Student: A phenylalanine in one of the target's loops reaches in among the binder's side chains. The target is a DUF669 domain-containing protein from Bacillota, possibly just one domain of it.

Target sequence: MDFSKFDEQVDSKQLEEQIKEAKENGDFGETPAGSYEAKIEKLELGETKDGRPMFKAQLRLTSGLGDEEEKYMSRFKKKKPCIFMNRVMFGTKNDGMMINSVLGWLDKLEPEKPVTFGSYSEFAELILDLDEELEGLNCEIKYDNDAFNSISIVEVWDD

Starting minibinder: SILADFGVTPEQLIEILRDKDPILARSFEKYVNGAKFTPEQINEGRIQILTFLLENEDEVRRRAAQ

Computed backbone of the complex, before any changes:
Amino acid sequence: MDFSKFDEQVDSKQLEEQIKEAKENGDFGETPAGSYEAKIEKLELGETKDGRPMFKAQLRLTSGLGDEEEKYMSRFKKKKPCIFMNRVMFGTKNDGMMINSVLGWLDKLEPEKPVTFGSYSEFAELILDLDEELEGLNCEIKYDNDAFNSISIVEVWDD
Amino acid sequence: SILADFGVTPEQLIEILRDKDPILARSFEKYVNGAKFTPEQINEGRIQILTFLLENEDEVRRRAAQ
Repeated sequence: MDFSKFDEQVDSKQLEEQIKEAKENGDFGETPAGSYEAKIEKLELGETKDGRPMFKAQLRLTSGLGDEEEKYMSRFKKKKPCIFMNRVMFGTKNDGMMINSVLGWLDKLEPEKPVTFGSYSEFAELILDLDEELEGLNCEIKYDNDAFNSISIVEVWDD
Repeated sequence: SILADFGVTPEQLIEILRDKDPILARSFEKYVNGAKFTPEQINEGRIQILTFLLENEDEVRRRAAQ
């Protein structure tokens, strides 16, 4: 395969900076379990590669609330780390459980819009609305990489 | 069970997880080995394992059949 065609599709300087940034973040290891202050950065109803509806949440960690978390966070010179929650919502006999877990997680963010599920298309519209409403919301979270990468919303802060 | 629906044993899934999601593999292996989790943590584990299985269904089924 001729890889030169991919060179035309990228800015080499930008790619070099992305490689350096990824290397720096990789040198800091796993995000330790604990309590963090975080901002909601993105909520979306996306898809798996097979086209199944999947809820995605991206949270930007802004500070650690314990000693190990603070030490970890202090290592980041530029961009603070993200953590992600993904939950498939379609394709099994467990869809009700999966949908309910997403509704409960979203309710903890205390949105002004009611969090309900009527249909996948209505839910997709709700997620677009919630993404706009909750972007940048500050919250305290609990993260546990030894308990299935759980992300629990502990408290939201009104800003 | 969730694993039975995919034709995969816990031991097979541990091996697949180690290749693709070593952090989730660690939690799942602890669970298989009898570590205690709260009911909420067990529920999160079911959610995360099912999400992984659905995202990797073809490979999981292929490796389980070998």

Tutor: That is the target's Phe148. Every structure and outcome we discuss is computed, and none comes from an assay. Each variant is compared with the parent sequence, the best design so far.

Student: In binder helix 4, Glu44 forms a salt bridge with target Arg87 and touches Ser150, while Glu55 lies against target Thr48 and Met54. Could Glu44→Asp with Glu55→Pro give a tighter hold?

Tutor: No, the predicted hold is looser. Asp44 keeps the bridge but loses Ser150, and Pro55 reaches only Thr48. Binder Glu57 also loses its bridge to target Arg52. Proline may distort the helix, though either edit could be responsible.

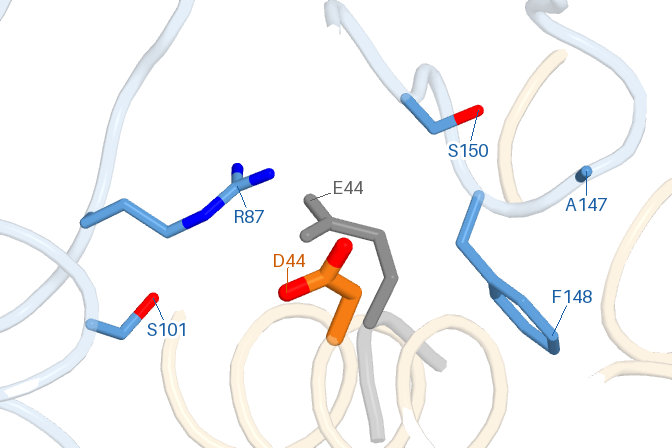
Glu44→Asp near target Arg87 and Ser150, with the old side chain gray, the new one orange and target residues blue. Dashes in these pictures mark polar contacts in a single prediction; a bond that most other predictions lack is treated as absent in the text.

Student: Binder Ser27, in helix 3, hydrogen-bonds to the target backbone at Asn145, Asp146 and Phe148. Binder Leu54 rests on target Arg52, Val88 and Thr92. What do Ser27→Asp and Leu54→Lys do to engagement?

Tutor: They probably weaken it. Asp27 keeps only the Phe148 hydrogen bond and brings negative charge near Asp146, while Lys54 abandons leucine's partners for target Phe90. Both repulsion and lost packing could contribute.

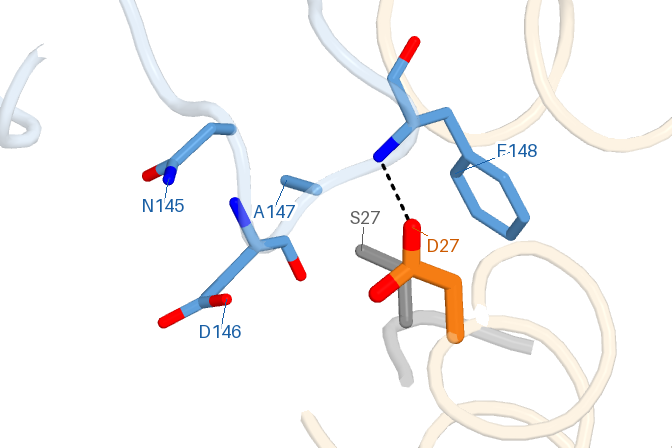
Ser27→Asp beside target Asn145, Asp146, Ala147 and Phe148.

Student: Binder Thr51, in helix 4, touches target Asn86 and Val88 and hydrogen-bonds to the latter's backbone. Is Thr51→Asn worth ordering?

Tutor: Predicted binding is about the same. Asn51 retains that bond and shifts its packing to target Arg87 and Met98, apparently an even trade. The parent sequence stays.

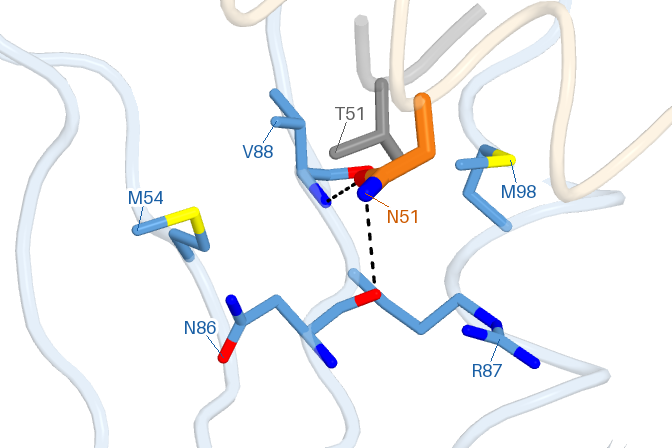
Thr51→Asn among target Asn86, Arg87, Val88 and Met98.

Student: Binder loop residue Phe37 meets target Ala147 and Phe148, and binder Leu50, in helix 4, meets target Thr92, Asn94 and Met98. Could Phe37→Tyr with Leu50→Met tighten the hold?

Tutor: No, the modelled hold stays similar. Tyr37 adds a hydrogen bond to target Asp146's backbone, while Met50 loses Thr92. These conservative edits may each matter little, or may cancel.

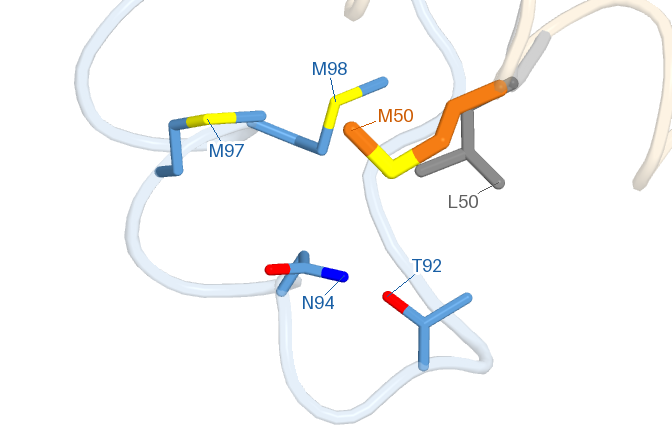
Leu50→Met near target Thr92, Asn94, Met97 and Met98.

Student: Binder Ile23, in helix 3, touches target Glu30, Asn145 and Asn149, and binder Gln48 leans on Phe148. What follows from Ile23→His and Gln48→Tyr?

Tutor: Probably weaker engagement. His23 hydrogen-bonds to target Glu30, Asn145 and Asp146, and Tyr48 contacts Phe148 and Asn149. But binder Lys30 loses its bridge to Asp146, and Ser27 its bond to Asn145. The new contacts may displace more useful ones.

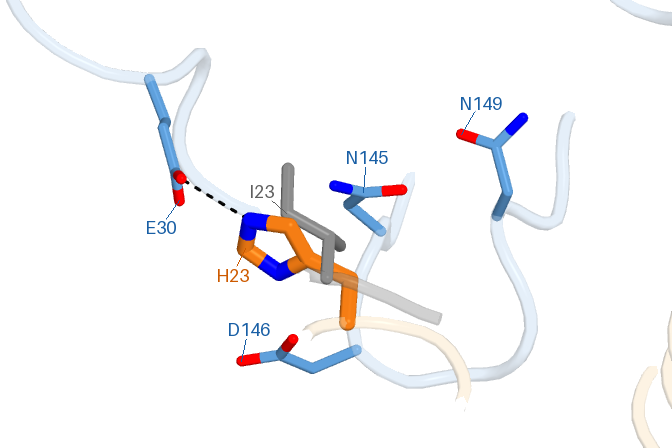
Ile23→His beside target Glu30, Asn145, Asp146 and Asn149.

Student: Take that salt bridge from Lys30, in binder helix 3, to target Asp146. Would Lys30→Ile bind better or worse?

Tutor: Far worse, by prediction, and the binder cannot be placed on the target with confidence. Isoleucine cannot pair with an acid, which may explain the drop, but there are no reliable contacts to inspect.

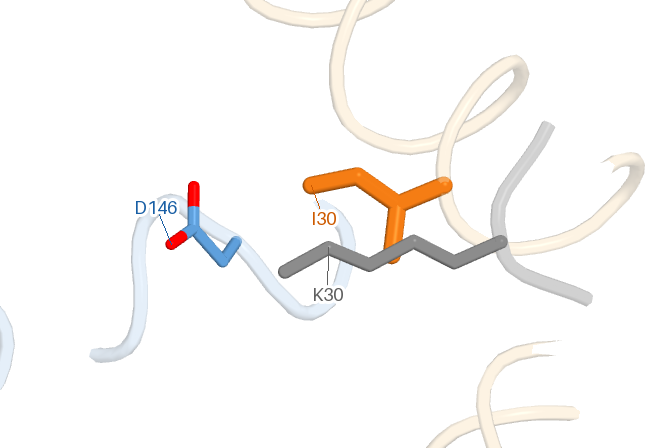
Lys30→Ile with target Asp146.

Student: In binder helix 4, Ile47 sits against target Arg87 and Met98, and Glu55 against target Thr48 and Met54. Could Ile47→Leu with Glu55→Leu tighten the hold?

Tutor: Yes, a tighter hold is predicted. Both keep their partners, with Leu47 adding target Met97 and Ser101 and Leu55 adding Val88. Leucine suits helices and nonpolar surfaces, so fuller packing is plausible, though the credit cannot be divided. Both edits enter the parent sequence.

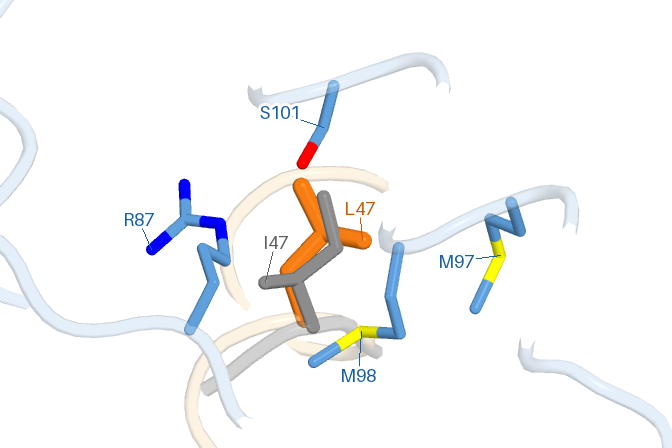
Ile47→Leu among target Arg87, Met97, Met98 and Ser101.

Student: Gly45, in binder helix 4, only grazes target Phe148. What do you expect from Gly45→Ala?

Tutor: Probably no change in engagement. The added methyl group meets the ring, but the contact seems too small to matter. Glycine stays.

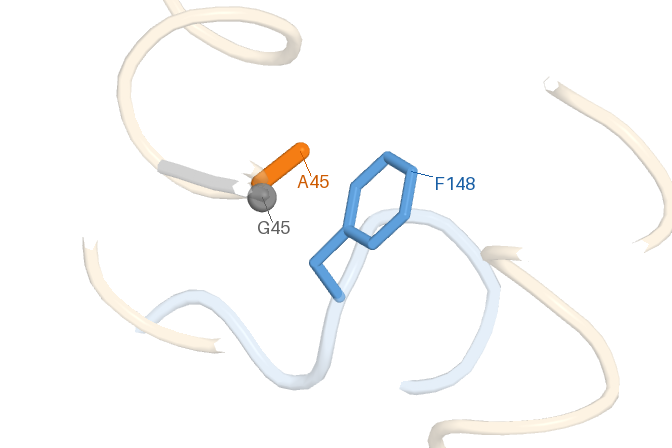
Gly45→Ala beside target Phe148.

Student: Binder Ile23 now touches target Glu30 and Asn145, and binder Thr51 still meets target Asn86 and Val88. Should I order Ile23→Pro with Thr51→Asn?

Tutor: Predicted binding improves, so both join the parent sequence. Pro23 makes only faint contact, Asn51 hydrogen-bonds to the backbone of both Asn86 and Val88, and binder Asp21 and Gln48 gain hydrogen bonds to target Asn149. Asn51 alone made no difference in an earlier parent, so proline may help by shaping the start of helix 3, but its effect is not isolated.

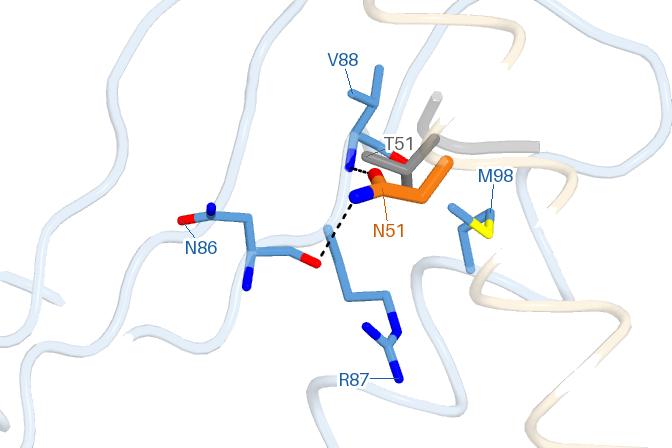
Thr51→Asn beside target Asn86, Arg87, Val88 and Met98.

Student: Binder Lys30 now just brushes target Asp146, and binder Leu50 contacts target Asn94 and Met98. Could Lys30→Pro with Leu50→Trp tighten the hold?

Tutor: No, the computed hold loosens. Pro30 has no lasting target contact. Trp50 spreads over target Lys93, Asn94, Met97 and Met98 and bonds to Lys93's backbone, while binder Leu54 loses target Thr92. Proline may disrupt helix 3, or tryptophan may crowd the site.

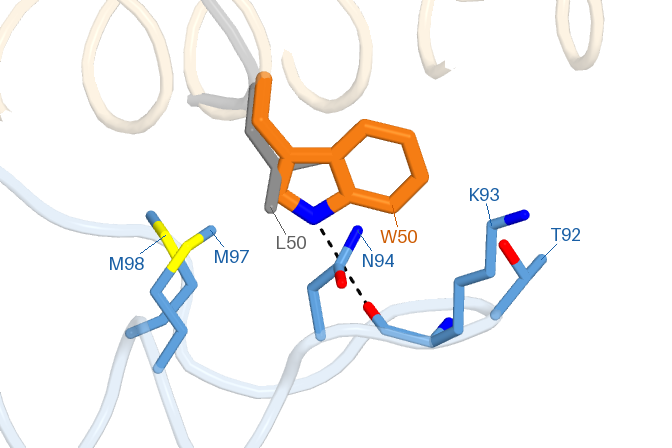
Leu50→Trp near target Thr92, Lys93, Asn94, Met97 and Met98.

Student: Asp21, in a binder loop, hydrogen-bonds to target Asn149, and Phe28, in binder helix 3, skims Phe148. What is the consequence of Asp21→His and Phe28→Ile?

Tutor: Probably much weaker engagement. His21 loses the bond, and Ile28 remains marginal at the interface. With contacts gained elsewhere, that hardly explains so large a drop. The original residues may also support the binder's fold.

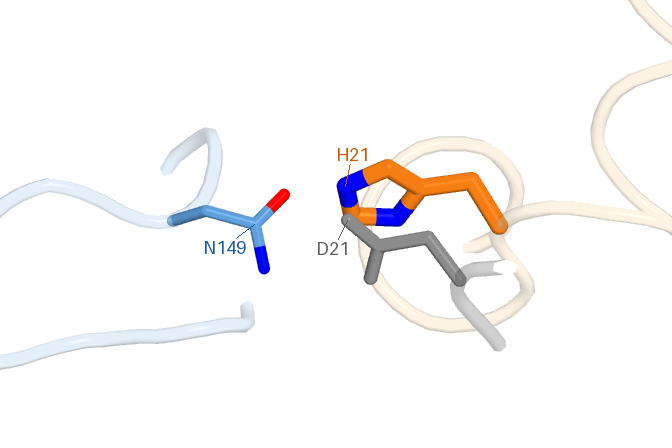
Asp21→His beside target Asn149.

Student: Binder Leu47 touches target Met97, Met98 and Ser101, and binder Glu57 pairs with target Arg52. Would Leu47→Ala with Glu57→Asp bind better or worse?

Tutor: Neither, the prediction is about the same. Ala47 touches only target Arg87, but binder Arg46 picks up Met97, and the shorter Asp57 preserves the salt bridge. Neither edit is kept.

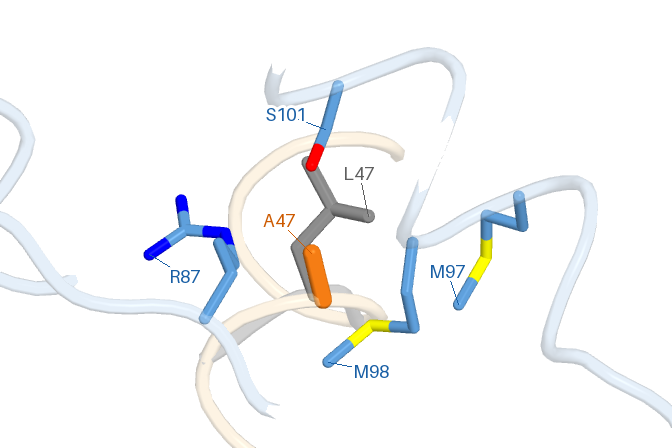
Leu47→Ala in the variant with Glu57→Asp, near target Arg87, Met97, Met98 and Ser101.

Student: Could Leu47→Ala alone, shortening the side chain that meets those target methionines, tighten the hold?

Tutor: No, the predicted hold is again similar, with the same shift in contacts. Bulk at binder position 47 seems dispensable, which hints that Leu55 mattered more in the earlier leucine pair. The parent sequence keeps Leu47.

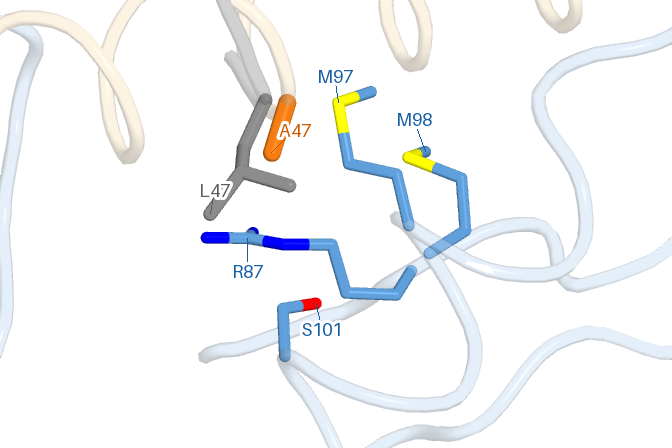
Leu47→Ala alone, near target Arg87, Met97, Met98 and Ser101.

Student: Binder Leu50 still lies against target Asn94 and Met98. What does Leu50→Asn do to engagement?

Tutor: It probably strengthens it. Asn50 hydrogen-bonds to target Thr92 and Asn94 while still touching Met98, and binder Ile2 and Phe6 settle against Thr92. A compact amide seems to suit this polar loop better than a hydrophobic side chain. Asn50 enters the parent sequence.

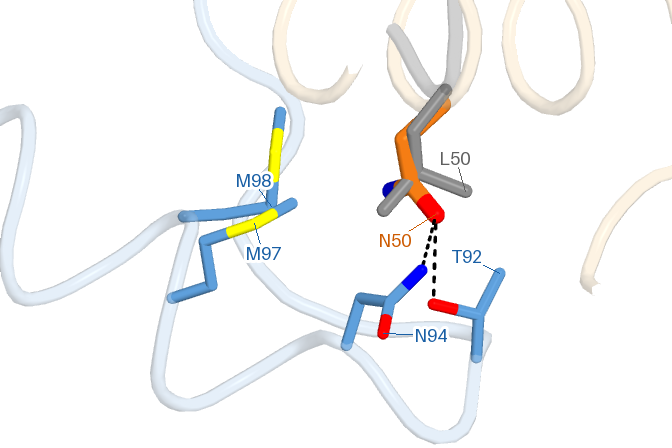
Leu50→Asn among target Thr92, Asn94, Met97 and Met98.

Student: Gln41, in binder helix 4, rests on target Ala147. Is Gln41→Ala one to order?

Tutor: Predicted binding drops. Ala41 makes only glancing contact with target Ala147, Phe148 and Ser150, so glutamine's reach is likely useful here.

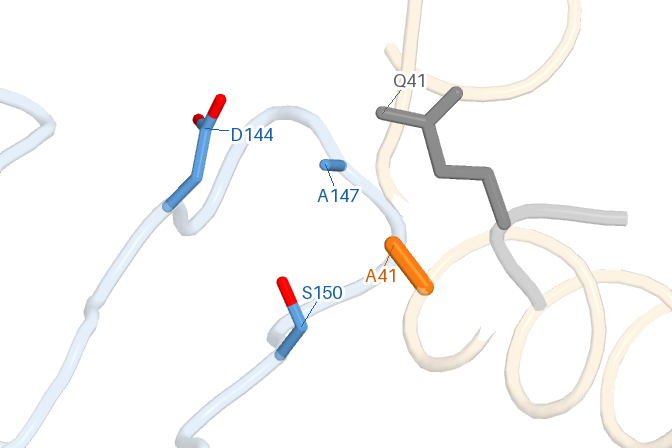
Gln41→Ala near target Asp144, Ala147 and Ser150.

Student: Asp5, in binder helix 1, forms a salt bridge with target Lys93, and binder Arg46 lies against target Met97. Could Asp5→Arg with Arg46→Leu tighten the hold?

Tutor: No, a looser hold is expected. Leu46 still meets Met97, but Arg5 loses the bridge and binder Phe6 leaves target Thr92. Reversing the charge opposite a lysine is the likelier cause, though the edits are not separated.

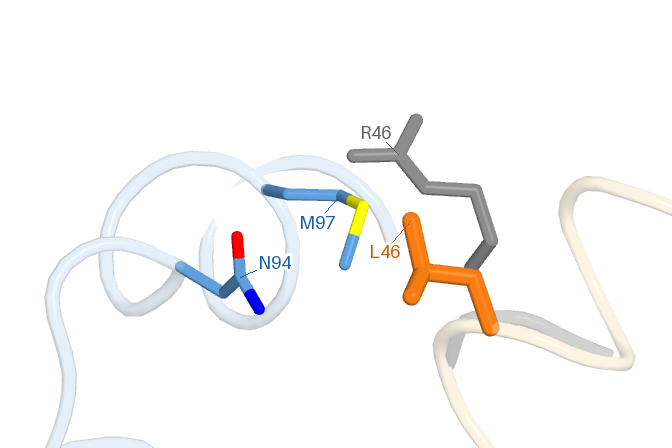
Arg46→Leu beside target Asn94 and Met97.

Student: Which design comes out best overall?

Tutor: The one carrying Ile23→Pro, Ile47→Leu, Leu50→Asn, Thr51→Asn and Glu55→Leu. It is predicted to bind far better than the start, with a confidently modelled interface.

Final sequence: SILADFGVTPEQLIEILRDKDPPLARSFEKYVNGAKFTPEQINEGRLQINNFLLLNEDEVRRRAAQ

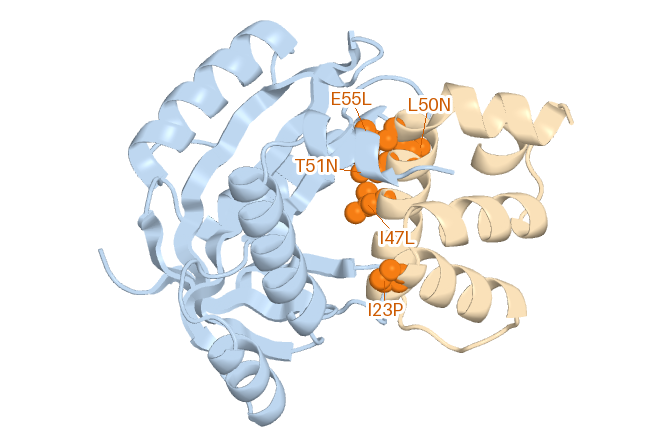
The whole final complex, with the target pale blue, the binder pale orange and side chains that differ from the start as orange spheres.

Student: So what does this target want from a binder?

Tutor: The predictions favor surrounding target Phe148 with binder Leu24, Tyr31 and Phe37, while Ser27 and Gln48 hydrogen-bond to its backbone. Nearby, they favor Asp21 facing target Asn149 and a side chain as long as Gln41 reaching Ala147.

Along binder helix 4, they favor compact amides at 50 and 51, bonding to target Thr92 and Asn94 and to the strand backbone at Asn86 and Val88. Leucines at 54 and 55 cover target Val88, while position 47 accepts leucine or alanine. Binder acids at 5, 44 and 57 pair with target Lys93, Arg87 and Arg52, and binder Arg26 pairs with target Glu30.

They argue against replacing binder Lys30 with isoleucine or shortening Gln41. Less certainly, since these come from paired edits, avoid changing Asp21 and Phe28, prolines within helices at 30 or 55, and like charges facing target Asp146 or Lys93.